Substitutions in a nanobody designed against RsfS

The target was ribosomal silencing factor RsfS from Bacteroidota.

Target sequence: MGKGRKESTGVTDSIVRGLLEKKGEKVALIDLRNIENRICDWFVISHAASTRLVDSLVWSVEDVVRRETGVKPCRIEGRENCIWVLLDYGDILVHIFQKPYREFYDLESLWADGRITFIDDNMEKKG

Starting nanobody, numbered sequentially rather than by an antibody scheme: QVQLVESGGGLVQPGGSLRLSCAASGFTFRIYTMGWFRQDPGKEREFVAALNPDGGSTAYADSVKGRFTISRDNAKNTLYLQMNNPKPEDTAVYYCARRLPRADPRSAGGYDYWGQGTQVTVSS

Modelled complex:
Amino acid sequence: MGKGRKESTGVTDSIVRGLLEKKGEKVALIDLRNIENRICDWFVISHAASTRLVDSLVWSVEDVVRRETGVKPCRIEGRENCIWVLLDYGDILVHIFQKPYREFYDLESLWADGRITFIDDNMEKKG
Amino acid sequence: QVQLVESGGGLVQPGGSLRLSCAASGFTFRIYTMGWFRQDPGKEREFVAALNPDGGSTAYADSVKGRFTISRDNAKNTLYLQMNNPKPEDTAVYYCARRLPRADPRSAGGYDYWGQGTQVTVSS
Repeated sequence: MGKGRKESTGVTDSIVRGLLEKKGEKVALIDLRNIENRICDWFVISHAASTRLVDSLVWSVEDVVRRETGVKPCRIEGRENCIWVLLDYGDILVHIFQKPYREFYDLESLWADGRITFIDDNMEKKG
Repeated sequence: QVQLVESGGGLVQPGGSLRLSCAASGFTFRIYTMGWFRQDPGKEREFVAALNPDGGSTAYADSVKGRFTISRDNAKNTLYLQMNNPKPEDTAVYYCARRLPRADPRSAGGYDYWGQGTQVTVSS
């Protein structure tokens, strides 16, 4: 048992550094670790103004995380158009958006309390 | 490549049961609301059921409430539809689909990827 620290977010720190190195905007972290039946431990969300800048962020995150931790994402989705790119690091899901689509999908609101909460007028919670 | 592959369809007697499966691959299944739709030839696709990523919220068409149950296993990337007490009017091709975030889960237009479908026939 280590003294004075948790390092459960070491890969998360490298992800954030990669985003900031290429000026990723409005980096947000959503801690899901206290959520029953959680789909992952962390969301990391950022955006850029253009798809070219989104591509730059994706490259930077991959590079920085690889160099600092040795970890590769097990899947990257959406890279072909860079409107919404998902880097799947297992327990950490990185979402990099072109700005208008971040606002449209608004994943922060859907996951705001660190729980899986869908504010869907047309769906009902089970029991 | 996003793929949704339905299976488990077939012939079932009224009052029996049938379980449909949808195997998902090529995307991060666990973050998406998923839905089941059905379609008769010459008609529009009809909403059947939807289920949020963690299984905590559902929507059902009125015609299937109490008889059908949607569920998922995120570890196996699989969506299910348990069809209990089926009726002849439940005869259709059943489709699995992936919902766009914030889209209306009851509208086919809110879904961006679809399976090829599996036929369910309820004998009269």

All structures here were predicted, and every outcome was computed from their interfaces rather than measured.

Round 1. The swaps I31P and D54R were made together. In CDR1, I31 had rested against the target's I39 and W84, while D54 in CDR2 lay against target I116. The pair was predicted to destabilize the complex greatly, and the variant could not be placed reliably. Proline may have distorted CDR1, or the long, positive arginine may have fitted poorly, but the two effects could not be separated.

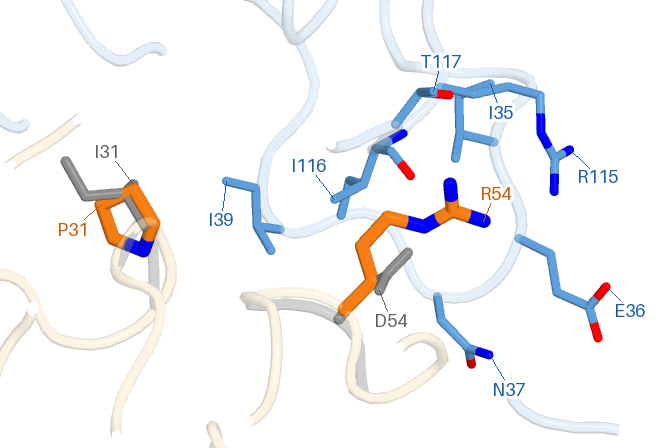
I31P and D54R overlaid on the earlier pose near target N37, I39 and I116, with old side chains gray, new ones orange and target residues blue. Each close-up shows one of several predicted models, with close polar atoms joined by dashes; the description keeps to bonds found in a majority of the models.

Round 2. T28R replaced a CDR1 threonine that hydrogen-bonded to target E77 through both backbone and side chain, and also touched target L86. The predicted effect was strongly negative. No dependable binding geometry emerged. Although arginine complements glutamate in charge, it probably could not reproduce the close approach of a short, hydroxyl-bearing side chain.

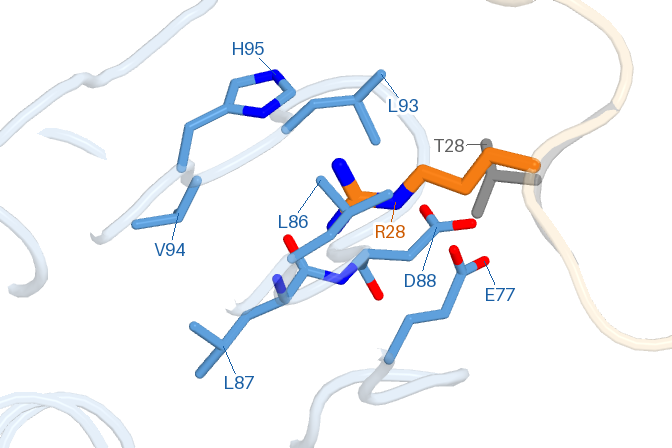
T28R overlaid on the earlier pose, with target E77, L86, D88 and L93.

Round 3. In CDR3, R106Q exchanged an arginine that lay against target N122 and hydrogen-bonded to its backbone. Predicted stability was essentially unchanged. The glutamine made no persistent target contact and the nanobody shifted position, suggesting that this link to the target's C-terminal tail was dispensable.

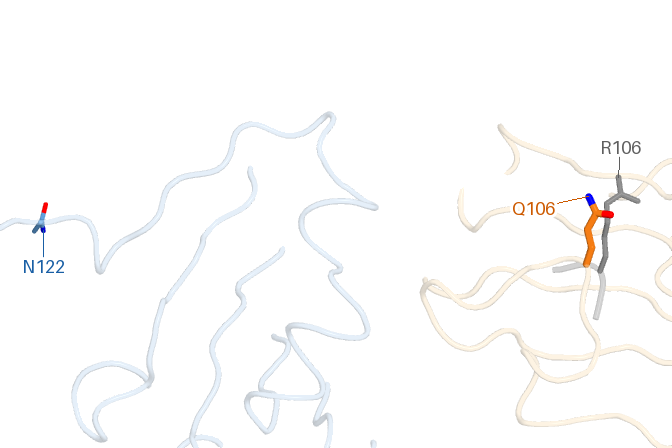
R106Q and target N122.

Round 4. P101A altered a CDR3 proline nestled against the target's W84, Y105 and L107. This single swap was predicted to destabilize the complex severely, leaving the binding mode unresolved. Proline both restrains a loop and offers a nonpolar ring to aromatic neighbors, and the smaller, more flexible alanine likely gave up both advantages.

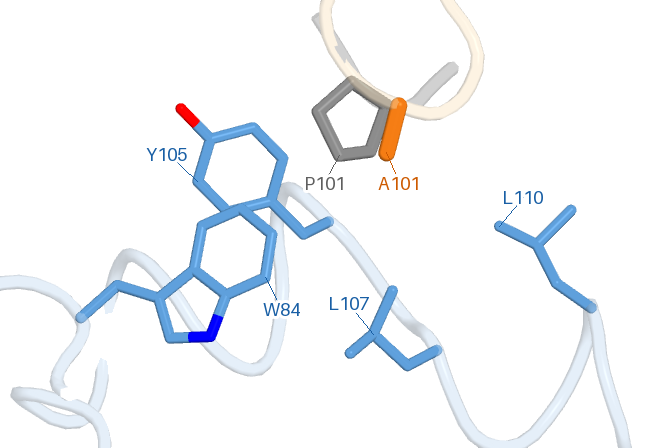
P101A superimposed on the earlier pose, with target W84, Y105, L107 and L110.

Round 5. P53R changed a CDR2 proline that had no consistent contact with the target. The predicted effect was large and negative, with no trustworthy placement of the variant. Lost contacts could not explain this. The proline may have shaped CDR2, or arginine may have been too bulky and charged for the nearby target surface.

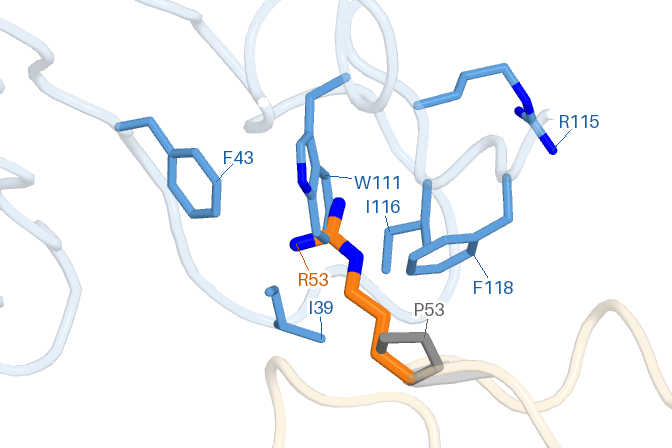
P53R overlaid on the earlier pose, with target I39, F43, W111 and R115.

Round 6. L51A in CDR2 was combined with D104M in CDR3. L51 had only grazed target M123 and K126, and D104 had hydrogen-bonded to target N122. Together the swaps were predicted to destabilize the complex, and the modelled arrangement was uncertain. Methionine could not be expected to keep the aspartate's hydrogen bond, and alanine may have weakened the support beneath CDR2. Either could have been responsible.

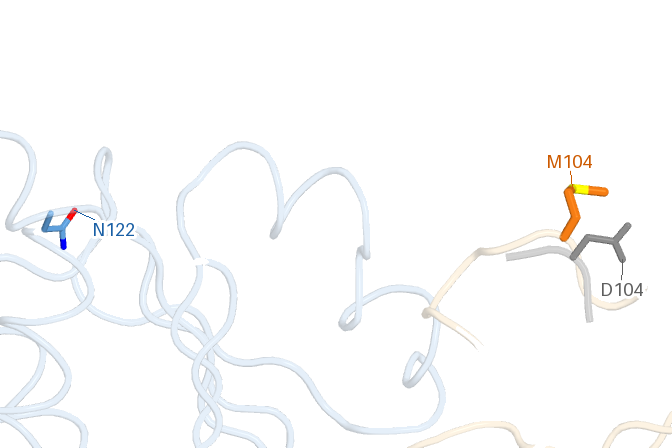
D104M and target N122.

Round 7. This variant carried T58K and L100I. T58 in CDR2 had formed a backbone-to-backbone hydrogen bond with target E124 and leaned against target K126, while L100 in CDR3 brushed target Y105. A strongly negative effect was predicted, and the nanobody found no well-defined position. Placing lysine beside a target lysine may have caused repulsion, although the altered branching at position 100 could also have contributed.

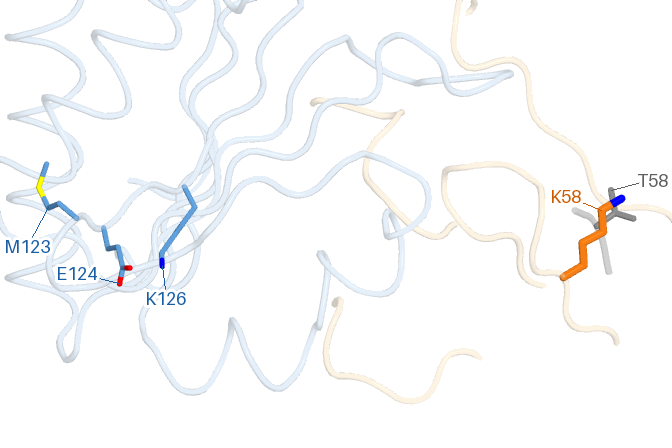
T58K with target M123, E124 and K126.

Round 8. P105R replaced a CDR3 proline that sat against target M123. The predicted effect was neutral. The nanobody moved, and the arginine formed no lasting contact with the target. As in round 3, a contact with the tail was lost at no apparent cost, which suggested that this part of CDR3 did little anchoring.

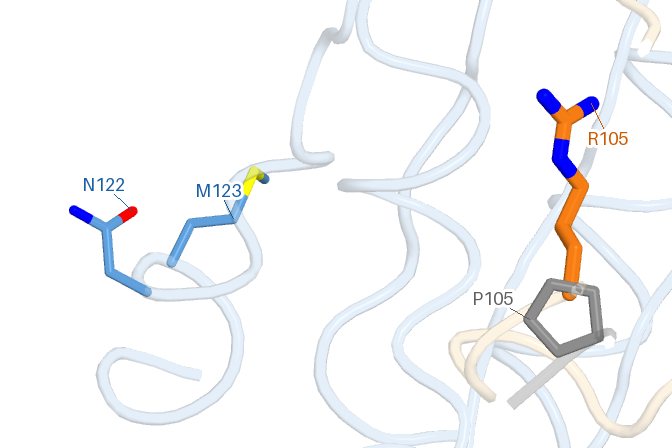
P105R with target N122 and M123.

Round 9. G56S and R102F were introduced together. The backbone of G56 in CDR2 had hydrogen-bonded to that of target K126. R102 in CDR3 had lain against target Y105 and D106, forming a salt bridge with the latter. The combination was predicted to destabilize the complex substantially and gave no credible docking arrangement. Phenylalanine cannot form a salt bridge, which offered a plausible cause, but a contribution from the serine was not excluded.

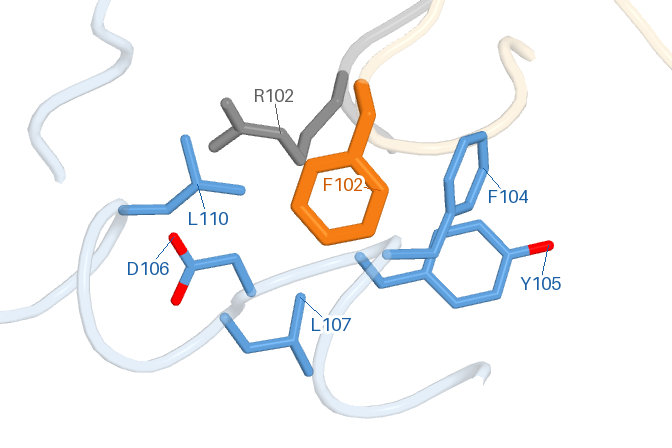
R102F superimposed on the earlier pose, with target F104, Y105, D106 and L110.

Round 10. T28I was paired with G56Y, changing the threonine that engaged target E77 and L86 and the glycine bonded to target K126. The predicted effect was negative, and the variant's position remained uncertain. Isoleucine keeps threonine's branching but lacks its hydroxyl, so it may have been a poor partner for E77. The bulky tyrosine could equally have disturbed CDR2.

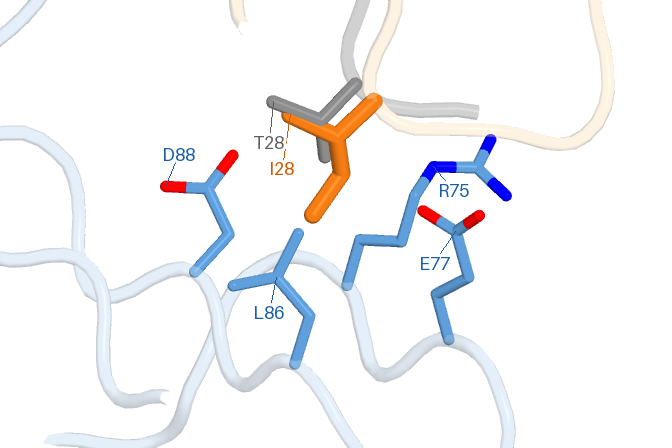
T28I with target R75, E77, L86 and D88.

Round 11. I31F and G56R were applied to the isoleucine touching target I39 and W84 and the glycine bonded to target K126. The pair was predicted to stabilize the complex and became the running best. The nanobody repositioned, and F31 contacted the target's strand residues F43, W84, L86, L93 and H95 and helix residues L107 and W111. R56 only skimmed target N37. Binder Y32 left target W84 and gained a hydrogen bond to target E77, while binder T28 lost contact with target L86. A larger aromatic side chain filling a mostly hydrophobic pocket was the likeliest explanation, though neither swap was tested alone.

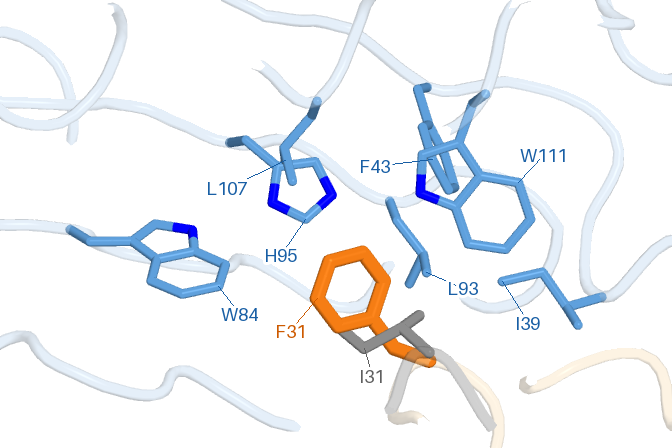
I31F among target I39, F43, W84, L93, H95, L107 and W111.

Round 12. N52E was added to the design carrying F31 and R56. In that complex, N52 in CDR2 no longer had a regular target partner. The predicted effect was strongly positive, and the variant became the running best. E52 likewise made no sustained target contact. Elsewhere, binder R102 gained a hydrogen bond to the backbone of target F104, and binder P53 lost a contact with target W111. These changes did not readily explain so large a gain, and an indirect effect on loop shape or charge was only a possibility.

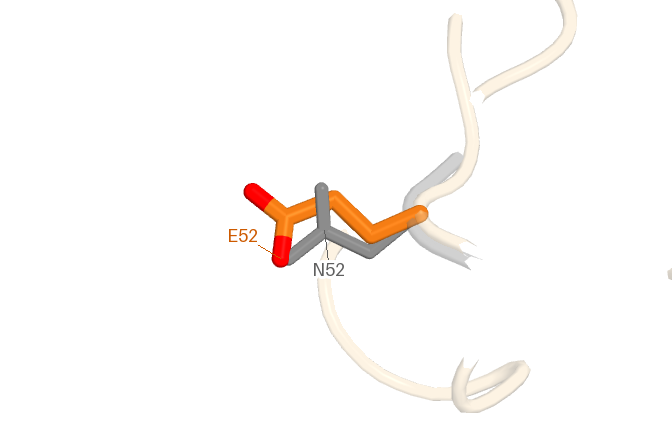
N52E, with no target residue near enough to be shown.

Round 13. T28S and F31Y both altered CDR1. In the running best, T28 hydrogen-bonded to target E77 and touched target L93, and F31 occupied the pocket, now also contacting target I39. Considerable destabilization of the complex was predicted, and no reliable structure of it was obtained. Tyrosine may have forced a hydroxyl into nonpolar surroundings, while serine kept threonine's hydroxyl but lost its methyl group. Either small change could have spoiled a close fit.

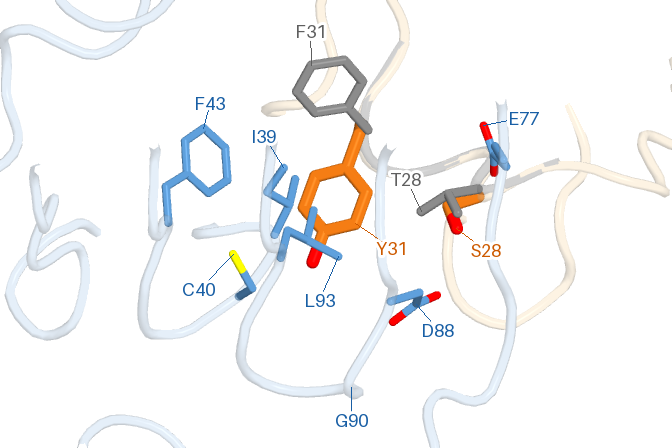
F31Y and T28S overlaid on the earlier pose, with target I39, F43, E77 and L93.

Round 14. F27E replaced a CDR1 phenylalanine in only marginal contact with target R75 and E77. The swap was predicted to destabilize the complex sharply, and the variant had no convincing binding mode. Such light contacts seemed insufficient to explain the loss. An aromatic residue here often supports the CDR1 fold, so glutamate may have unsettled the loop, besides bringing negative charge near target E77.

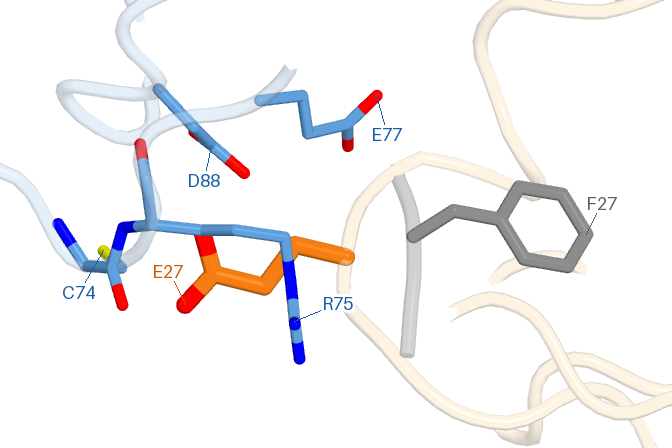
F27E superimposed on the earlier pose, with target R75, E77 and D88.

Round 15. D54T in CDR2 was combined with S107D in CDR3. D54 had been just within reach of target N37, and S107 had no stable target contact. The predicted effect was positive, and both swaps entered the running best. T54 settled against N37, binder P53 regained its contact with target W111, and D107 had no consistent target partner. A neutral threonine may have suited a target loop containing the acidic E36 better than aspartate did, but the benefit could not be assigned to one swap.

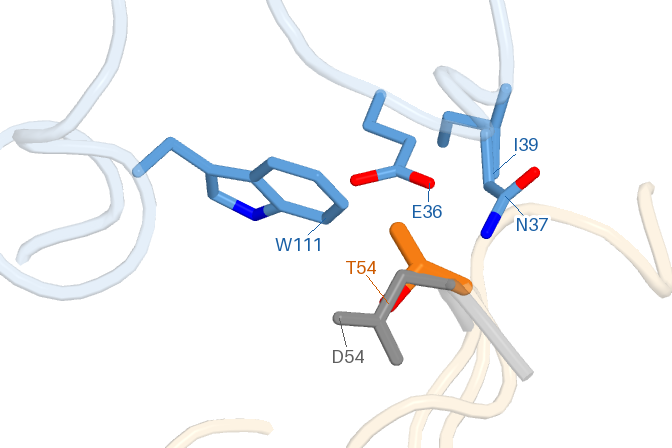
D54T with target E36, N37, I39 and W111.

Round 16. L100I was tested alone, at a CDR3 leucine that now lay against target Y105. It was predicted to destabilize the complex. Isoleucine still touched Y105, but binder P101 lost its contact with target L107 and binder Y32 lost its hydrogen bond to target E77. Branching closer to the backbone probably nudged the neighboring residues out of position, which could also have played a part in round 7.

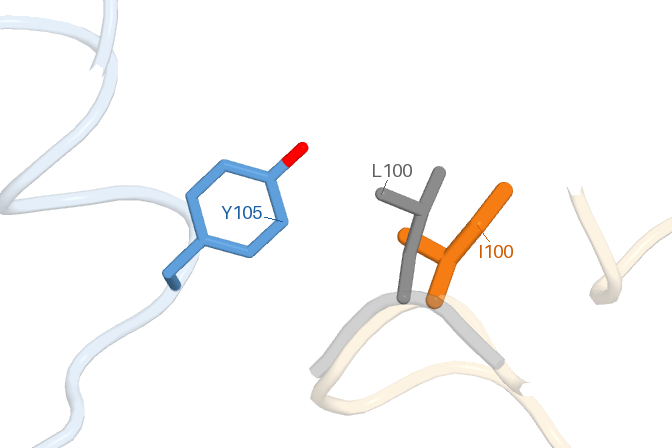
L100I and target Y105.

Round 17. R30K and F31H were made together in CDR1. R30 had formed a salt bridge with target D88, hydrogen-bonded to the backbones of target I39 and G90, and lain along I39. F31 had filled the hydrophobic pocket. The predicted effect was heavily negative, and the nanobody could not be positioned with confidence. Lysine keeps the charge but lacks arginine's broad hydrogen-bonding group, and histidine is smaller and more polar than phenylalanine. Either loss, or both, may have mattered.

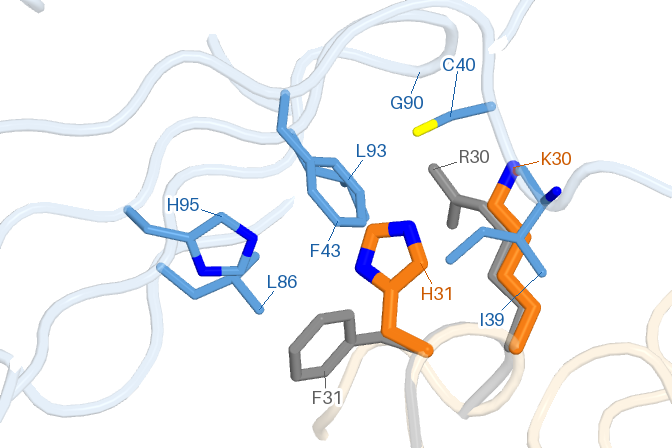
F31H and R30K overlaid on the earlier pose, with target I39, F43, L86, G90 and L93.

The best design overall came from round 15 and carried I31F, N52E, D54T, G56R and S107D. It was predicted to form a much more stable complex than the starting nanobody, and its interface was modelled with confidence.

Final sequence: QVQLVESGGGLVQPGGSLRLSCAASGFTFRFYTMGWFRQDPGKEREFVAALEPTGRSTAYADSVKGRFTISRDNAKNTLYLQMNNPKPEDTAVYYCARRLPRADPRDAGGYDYWGQGTQVTVSS

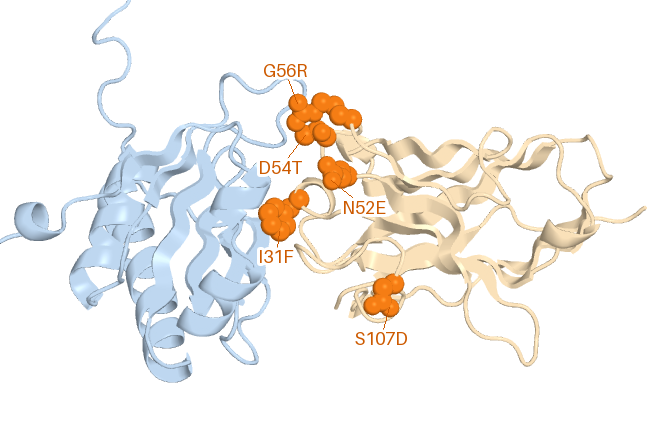
The final complex, with the target pale blue, the nanobody pale orange and side chains that differ from the start shown as orange spheres.

Overall, the predictions favored an interface carried by CDR1 and CDR3. At its center was phenylalanine at binder position 31, a nonpolar ring in the pocket lined by target I39, F43, W84, L86, L93, H95, L107 and W111. Around it, binder T28 and Y32 supplied hydrogen bonds to target E77, and binder R30 paired with target D88 and nearby backbone. In CDR3, the favored residues were leucine at 100 against target Y105, proline at 101 against target W84, Y105 and L107, and arginine at 102 opposite target D106. CDR2 added compact, uncharged contacts, with P53 on target W111 and T54 on target N37. Glutamate at binder position 52 was strongly favored for reasons that remained unclear, whereas contacts with the target's tail appeared expendable.

The predictions argued against the single swaps F27E, T28R, P53R, L100I and P101A. Proline or a more polar ring at binder position 31, and replacement of R30 or R102, also looked best avoided, although that evidence came only from paired swaps.